The binder covers a surface of a glutaredoxin domain-containing protein from Selenomonas that is made mostly of loops. It takes in the Cys-Pro-Tyr-Cys motif typical of glutaredoxins, where a loop runs into a helix, and a neighboring stretch of three consecutive tyrosines. The binder is a nanobody of 115 residues, numbered sequentially rather than by an antibody scheme.

Target sequence: MKKLTMIVMQGCPYCAAAKRAVKELKAEQAVYAPLVVEELEDGSAAAQAYGKDYYYVPSIFIEGEKCFEAQPGQSDAVIKQAVARAFDRALRD

Starting nanobody: QVQLVESGGGLVQAGGSLRLSCAASGFPFRLGAIYWYRQAPGKEREWVAAIWILIDYIEYADSVKGRFTISRDNAKNTVYLQMNSLKPEDTAVYYCYVRERGAYWGQGTQVTVSA

A model of the two together, with the target as the first chain:
């Protein structure tokens, strides 16, 4: 299974929704529980390596490949489904 | 080219008020998420407030809630930070910030609050 990296910002409603989705999905399905989701703050030194690969937060990467980037106006349900798809991808690879 | 220009800083006595402006260009302002950060001497830069313009979502750091108010003027592509009940610990350079396939910072405006 592969590590997921999620780029986030404080004060971001979509980031809050994605963090809730991570917690909920891990509680709902045992297969997700061992997945590692590393959170990097936008603007931090660690996040700078990703800096030209996203416009919006949250953005989810698996081994440097972006698999989700939130868009303005997306609902909590859309974001949770996207986190679940990222989890499934991290398990397959 | 993304540009952010802060203004409105200055020297003020504790308990006073200042209004900062962040004039933005080079990206679709209505889709923007514009952030205020501040950095005091010898300290790490800290988040102060954010506005997510499309959905009209506003959030503040706990240390400024109830004292600071963020607002915008869409016609002028400008975000404001109204700072009331200022304290000496609010002394810092204030920066606006936007994420647009890259990190973009203004050059900052100094706010100094005297006891």
């Amino acid at each position: 299974m592969k590590k997921l990296t999620m780029i986030v910002m404080q004060g971001c409603p979509y980031c809050a929704a994605a963090k809730r989705a991570v917690k909920e999905l891990k509680a709902e399905q045992a297969v997700y529980a061992p997945l590692v989701v590393e959170e990097l703050e936008d603007g931090s030194a660690a996040a700078q390596a990703y800096g030209k690969d996203y416009y919006y937060v949250p953005s989810i990467f698996i081994e440097g490949e972006k698999c989700f980037e939130a868009q303005p106006g997306q609902s909590d349900a859309v974001i949770k489904q996207a986190v679940a798809r990222a989890f499934d991808r991290a398990l397959r690879d | 080219q993304v540009q952010l220009v802060e203004s409105g800083g200055g020297l003020v006595q504790a308990g006073g008020s200042l209004r900062l402006s962040c004039a933005a260009s080079g990206f679709p302002f209505r889709l923007g998420a514009i952030y205020w950060y501040r950095q005091a001497p010898g300290k790490e830069r800290e988040w102060v407030a954010a506005i997510w313009i499309l959905i009209d979502y506003i959030e503040y750091a706990d240390s400024v809630k109830g004292r600071f108010t963020i607002s915008r003027d869409n016609a002028k592509n400008t975000v404001y930070l109204q700072m009331n009940s200022l304290k000496p610990e609010d002394t810092a350079v204030y920066y606006c910030y936007v994420r647009e396939r890259g990190a973009y910072w203004g050059q900052g405006t100094q706010v100094t609050v005297s006891a």

All structures and binding effects here are model predictions, and experiments might show otherwise. Each candidate carries substitutions in the nanobody and is compared with the parent sequence, the best design up to that point.

## Candidate 1: E59T

The predicted effect of E59T, in CDR2, is negative. Glutamate rests against target G11. Threonine keeps that contact and adds a hydrogen bond to the G11 backbone, but binder Y35 loses its own bond to the same residue. One hydrogen bond is thus traded for another, and the cost may lie in removing the negative charge.

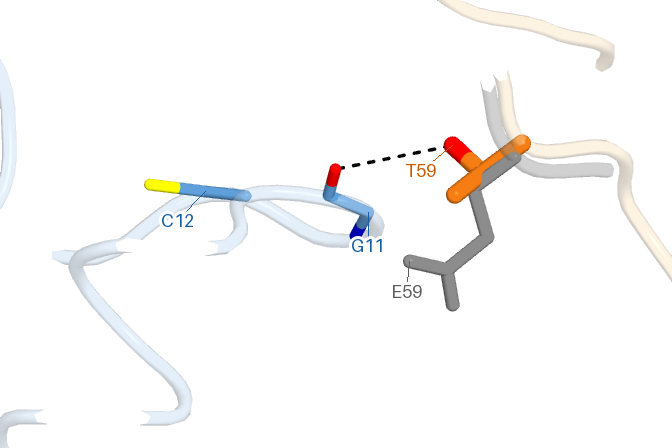
E59T beside target G11 and C12, with the old side chain in gray, the new one in orange and target residues in blue. The close-ups each come from a single predicted structure, whose polar contacts are dashed; a bond that most other predictions lack is treated as absent in the text.

## Candidate 2: W52F/E100L

W52F in CDR2 and E100L in CDR3 are together computed to be favorable. Phenylalanine retains the tryptophan's contacts with target C12, P13 and Y14, giving up a contact with target V57 and a hydrogen bond to the G11 backbone. Binder Y35 also loses its bond to G11. At binder position 100, glutamate only grazes target Y55, while leucine lightly brushes target Y54, Y55 and Y56. A nonpolar side chain may suit these rings better, but neither substitution can be credited alone. Both enter the parent sequence.

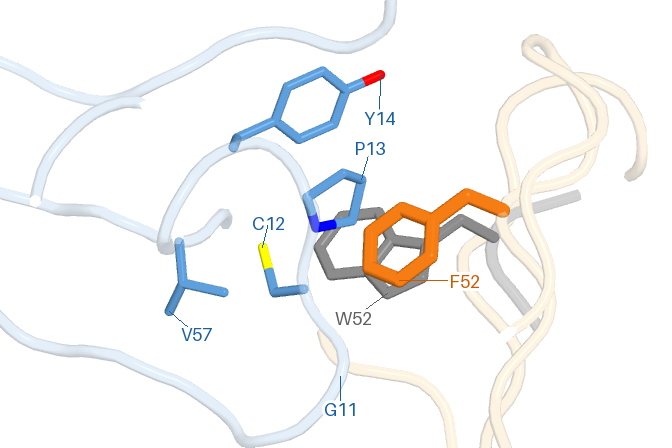
W52F with target G11, C12, P13, Y14 and V57.

## Candidate 3: R99Y

With R99Y in CDR3, predicted binding is greatly reduced. Arginine forms a salt bridge with target D42, hydrogen-bonds to the backbone of target G51 and Y54, and lies against Y54. Tyrosine replaces all of this with a contact to target M9, while binder R101 gains one with target K52. A neutral ring cannot reproduce the charge and multiple hydrogen-bond donors of arginine, which probably explains the loss.

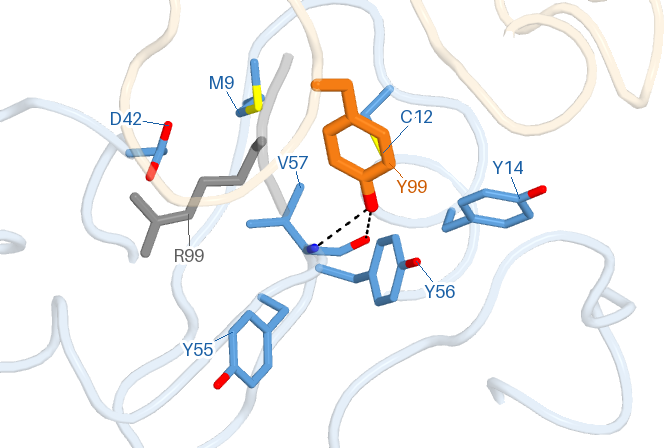
R99Y with target M9, C12, Y14, D42, Y55, Y56 and V57.

## Candidate 4: L54Q

L54Q, in CDR2, is strongly disfavored by the calculation. Leucine sits against target P72, whereas glutamine hardly meets it. The proline ring offers a nonpolar surface and no hydrogen-bond donor, so an amide seems a poor substitute for a hydrocarbon side chain.

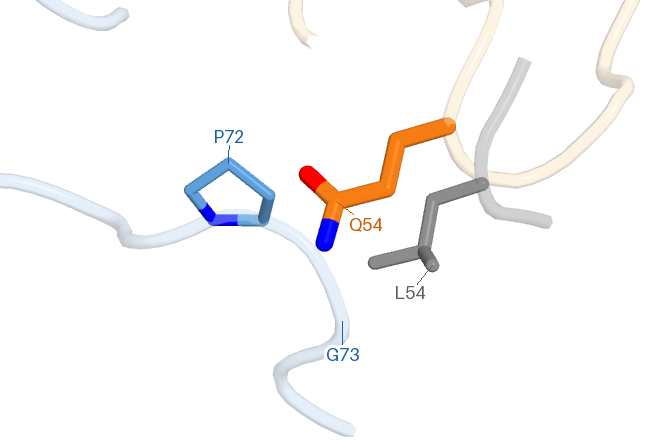
L54Q near target P72 and G73.

## Candidate 5: F52S

F52S has a large negative predicted effect. Phenylalanine covers target C12, P13 and Y14, and with serine in its place the model finds no reliable binding arrangement. There are no new contacts to interpret, but a small hydroxyl side chain would presumably leave this part of the motif uncovered.

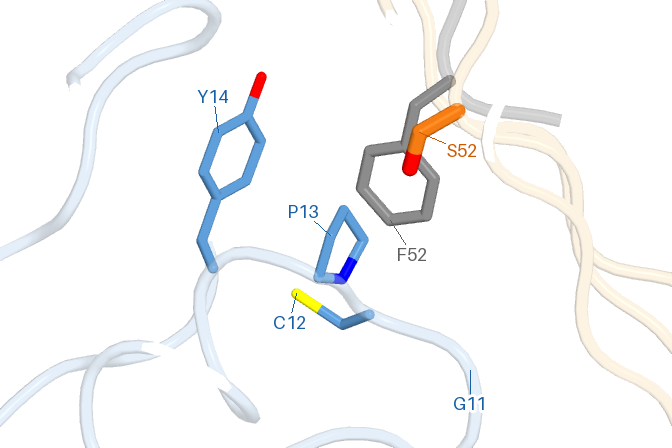
F52S with target G11, C12, P13 and Y14.

## Candidate 6: F52N

F52N is computed to be highly unfavorable. Again the nanobody cannot be placed on the target with confidence. Asparagine is larger than serine and has a planar end group, but it is polar, and it apparently cannot stand in for the ring against target C12, P13 and Y14.

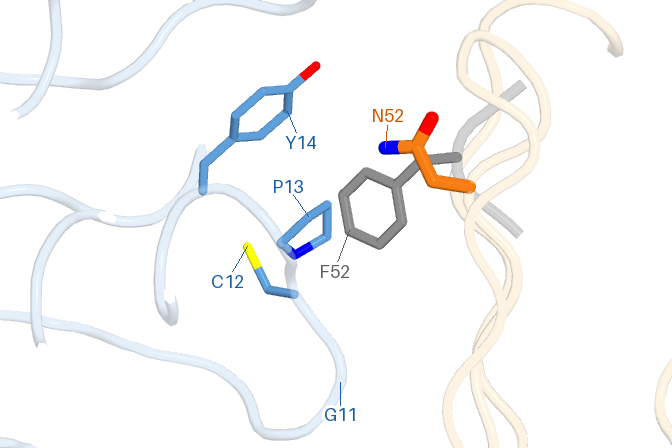
F52N alongside target G11, C12, P13 and Y14.

## Candidate 7: G32N

With G32N in CDR1, predicted binding is improved. Glycine makes no consistent contact with the target, while asparagine just reaches target Y55 and Y56. These light contacts explain little by themselves, although later models show the asparagine hydrogen-bonded to Y55, a plausible source of the gain. G32N is carried forward.

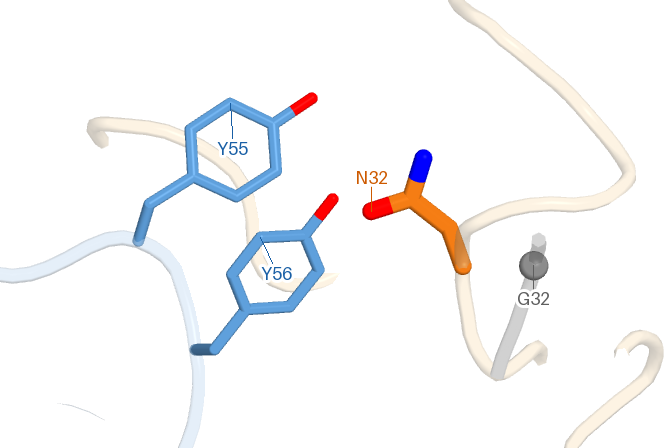
G32N next to target Y55 and Y56.

## Candidate 8: L100V

The calculation strongly disfavors L100V. Leucine in the parent sequence lies against target Y55, and so does valine. Binder R99 even gains a contact with Y55, and binder R101 a hydrogen bond to the backbone of target K52. The contacts do not explain the loss. Valine branches close to the backbone and might strain CDR3, but that is conjecture.

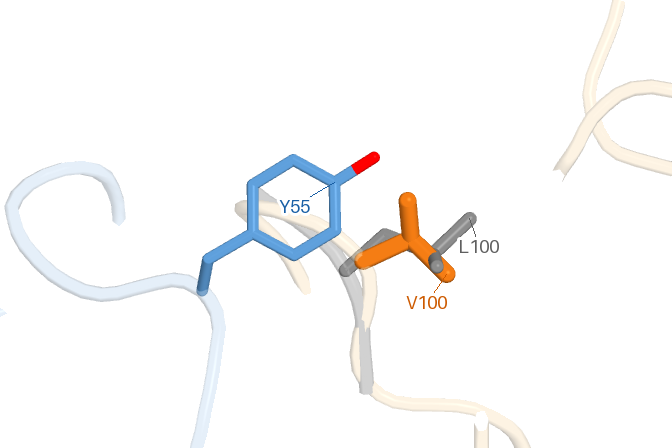
L100V beside target Y55.

## Candidate 9: Y57F

Y57F, in CDR2, leaves predicted binding essentially unchanged. Both rings rest on target P13, so the tyrosine hydroxyl appears to contribute little. With no gain, the parent sequence keeps tyrosine.

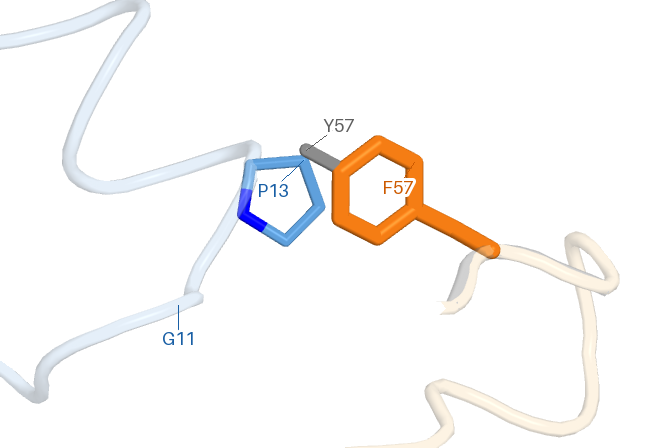
Y57F with target G11 and P13.

## Candidate 10: R101Y

The predicted effect of R101Y, in CDR3, is positive. Arginine contacts target Y55, whereas tyrosine lies against both target Y54 and Y55. The broader contact with aromatic residues may account for the gain. Removing the positive charge could also help, since the starting model places this arginine near the like charge of target K66. R101Y joins the parent sequence.

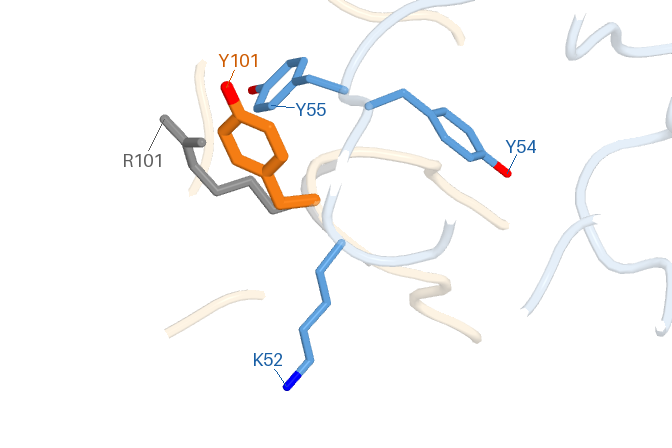
R101Y with target K52, Y54 and Y55.

## Candidate 11: N32R

N32R is computed to be unfavorable. Asparagine hydrogen-bonds to target Y55, while arginine bonds to that residue's backbone and lies along target Y55 and Y56. Binder R99, Y101 and G102 gain interactions with target Y55, D53 and G51, respectively. However, binder L31 loses its backbone hydrogen bond to target Y56, and R99 its bond to the backbone of target Y54. The long side chain may shift both loops at a cost that the added contacts do not repay.

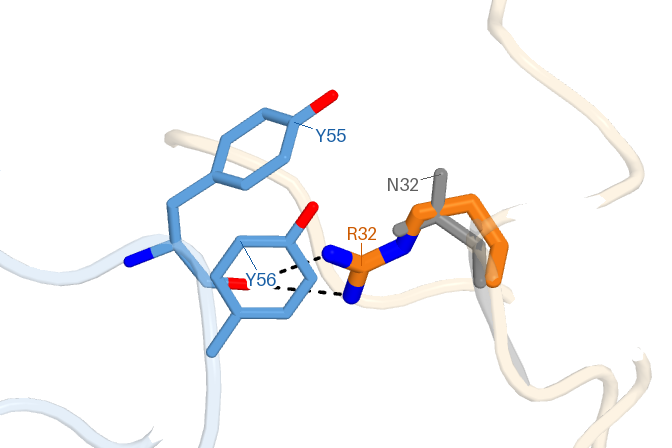
N32R near target Y55 and Y56.

## Candidate 12: Y57V

For Y57V, the predicted effect is neutral. Valine touches target P13 as tyrosine does. Together with Y57F, this suggests that a modest nonpolar contact suffices here and that a ring is unnecessary. The substitution is not retained.

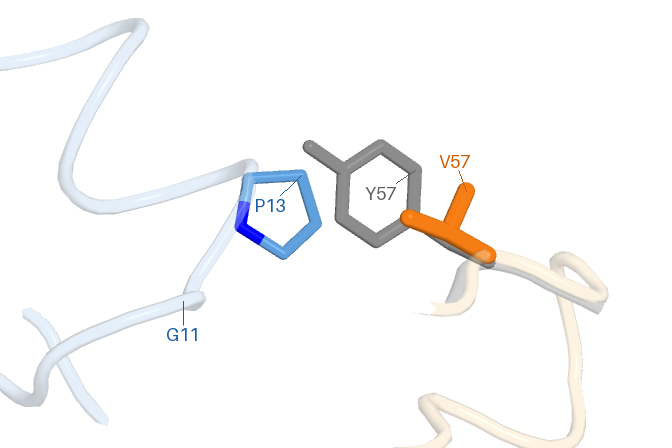
Y57V beside target G11 and P13.

## Candidate 13: L31K/L100F

Combining L31K in CDR1 with L100F sharply reduces predicted binding. The backbone hydrogen bond from binder L31 to target Y56 disappears, and lysine makes only a glancing contact with target P72. Phenylalanine, despite its size, touches target Y55 less than leucine does. Binder Y101 also loses target Y54, although binder R99 gains Y55. The hold on the tyrosine stretch seems to loosen, but either substitution could be responsible.

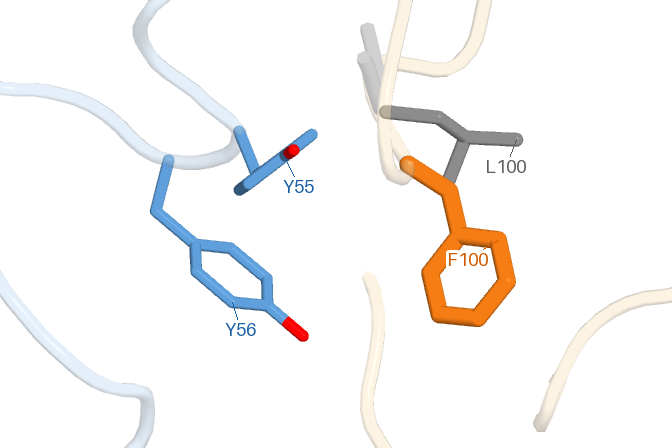
L100F with target Y55 and Y56.

## Candidate 14: F52L

F52L is heavily disfavored by the calculation. Leucine still meets target P13 and Y14 but no longer reaches C12, and binder Y35 loses its nonpolar contact with target Q10. Hydrophobicity alone thus seems insufficient at this position, where a broad, flat ring can span all three motif residues.

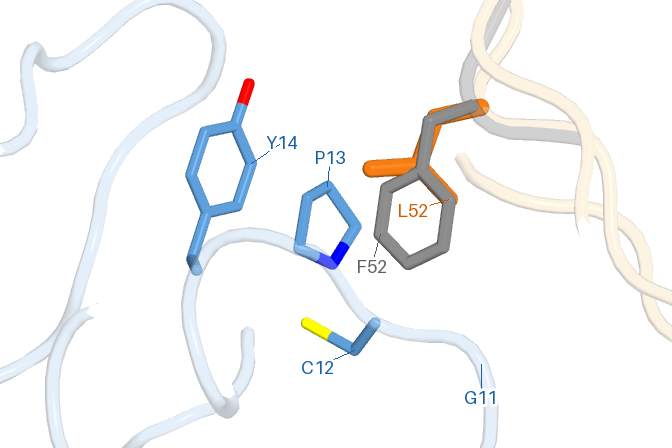
F52L with target G11, C12, P13 and Y14.

## Candidate 15: L31F/L100A

Predicted binding is about the same with L31F/L100A. Phenylalanine preserves the backbone hydrogen bond to target Y56, and alanine, like leucine, contacts target Y55. Binder R99 loses its bond to the backbone of target Y54 but gains contact with Y55, while binder Y101 forms a backbone-to-backbone bond with Y54 and touches target D53. The two substitutions may offset each other. Even so, tolerance of alanine argues against blaming the L100V result on size alone. Neither is carried forward.

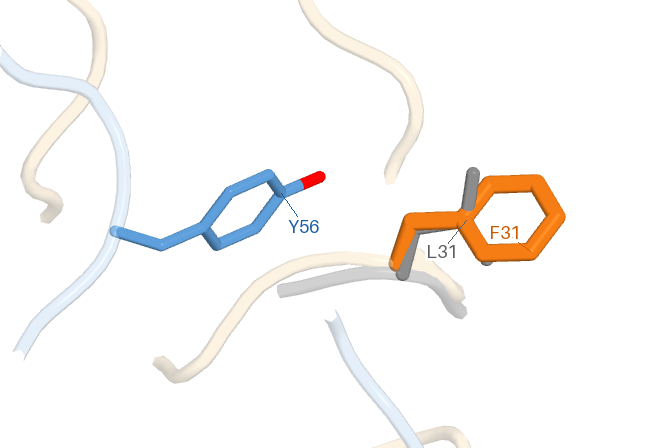
L31F beside target Y56.

## Candidate 16: E59D

The calculation shows no appreciable preference for or against E59D. Aspartate rests against target G11 as glutamate does. Compared with E59T, this suggests that the negative charge matters more than chain length, although no salt bridge is seen to explain why. Glutamate stays in the parent sequence.

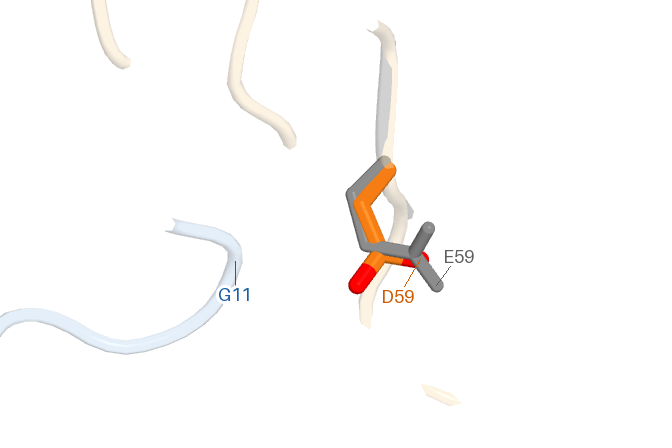
E59D next to target G11.

## Candidate 17: N32Y/F52E

The predicted effect of N32Y/F52E is strongly negative. The parent's hydrogen bond from N32 to target Y55 and its F52 contacts with target C12, P13 and Y14 give way to a complex too uncertain to interpret. A charge in place of the ring is a likely cause, given the results with serine and asparagine, but the part played by N32Y cannot be separated.

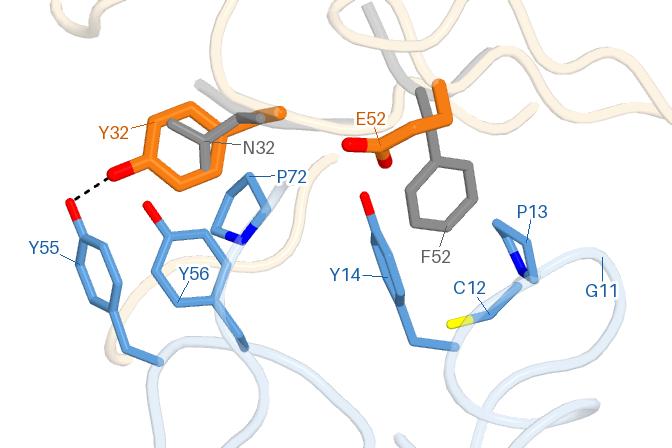
N32Y and F52E with target G11, C12, P13, Y14, Y55, Y56 and P72.

## Candidate 18: L54V

L54V reduces predicted binding. Valine keeps the contact that leucine makes with target P72, and the penalty is smaller than with glutamine. Nonpolar character therefore seems to matter most, with the longer reach of leucine perhaps giving a closer fit.

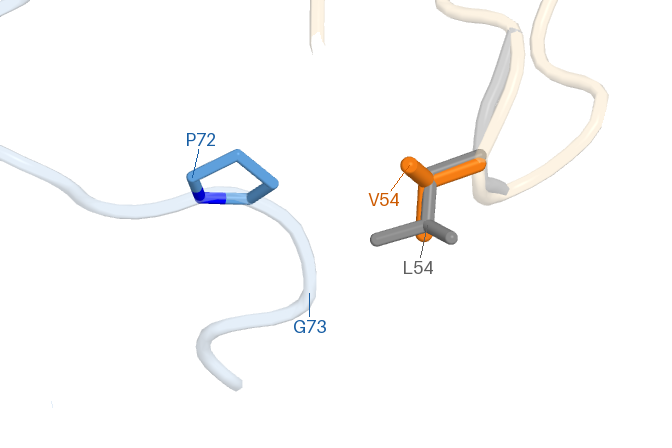
L54V with target P72 and G73.

## Candidate 19: Y57V/Y101L

Y57V/Y101L is computed to be unfavorable. Valine maintains the contact with target P13, but leucine leaves target Y54 and Y55, where the tyrosine lay, and touches target K52 instead. Binder L31 also loses its backbone bond to target Y56. Since Y57V alone is neutral on the same parent sequence, the loss most likely comes from Y101L, which points to a preference for a ring beside the target tyrosines.

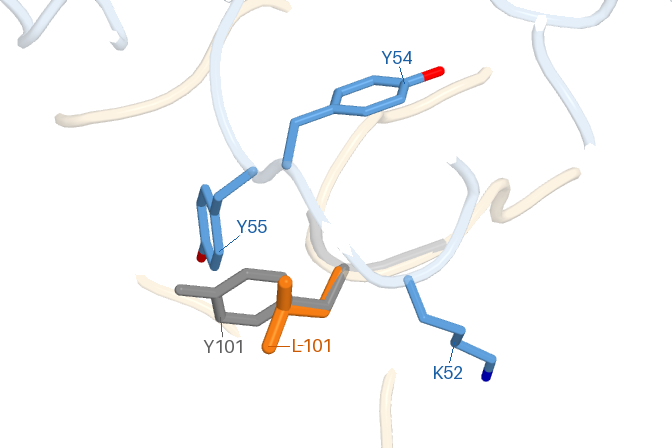
Y101L near target K52, Y54 and Y55.

## What the target asks of a binder

The best design overall is candidate 10, which carries G32N/W52F/E100L/R101Y. Its predicted binding is greatly improved over the starting nanobody, and its interface is modelled with confidence.

Final nanobody: QVQLVESGGGLVQAGGSLRLSCAASGFPFRLNAIYWYRQAPGKEREWVAAIFILIDYIEYADSVKGRFTISRDNAKNTVYLQMNSLKPEDTAVYYCYVRLYGAYWGQGTQVTVSA

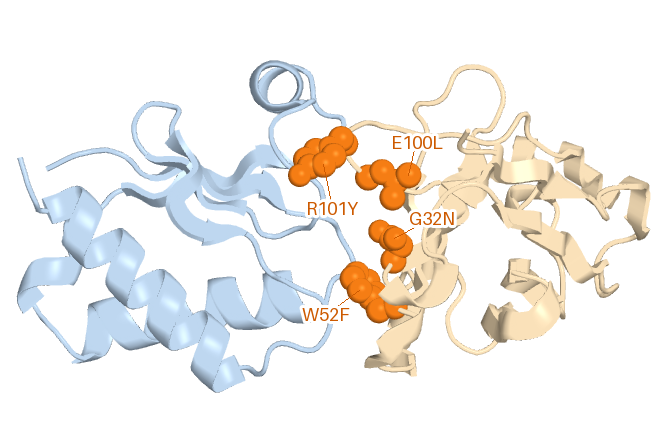
The whole final complex, with the target in pale blue, the binder in pale orange and the side chains that differ from the start as orange spheres.

The predictions favor an aromatic ring at binder position 52 to cover target C12, P13 and Y14, leucine at 54 against target P72, and arginine at 99 to pair with target D42 and bond to the nearby backbone. Along the target's tyrosine stretch, they favor asparagine at binder position 32, tyrosine at 101 and a preserved backbone hydrogen bond from 31 to target Y56. Leucine serves well at binder position 100, though its benefit is never isolated from W52F.

Binder position 57 is permissive, accepting tyrosine, phenylalanine or valine against target P13, while 59 does equally well with either acidic residue. Binder Y35, W47, I55 and Y97 complete the interface, but they are never varied, so their requirements remain unknown.

The calculations argue against polar or aliphatic replacements at binder position 52, a polar or shorter side chain at 54, and loss of the salt bridge at 99. They also disfavor arginine at 32, threonine at 59, valine at 100 and probably leucine at 101. Extra contacts alone are a poor guide on this surface, where the favored designs combine nonpolar cover of the cysteine motif with well-placed polar and aromatic partners for the tyrosine loop.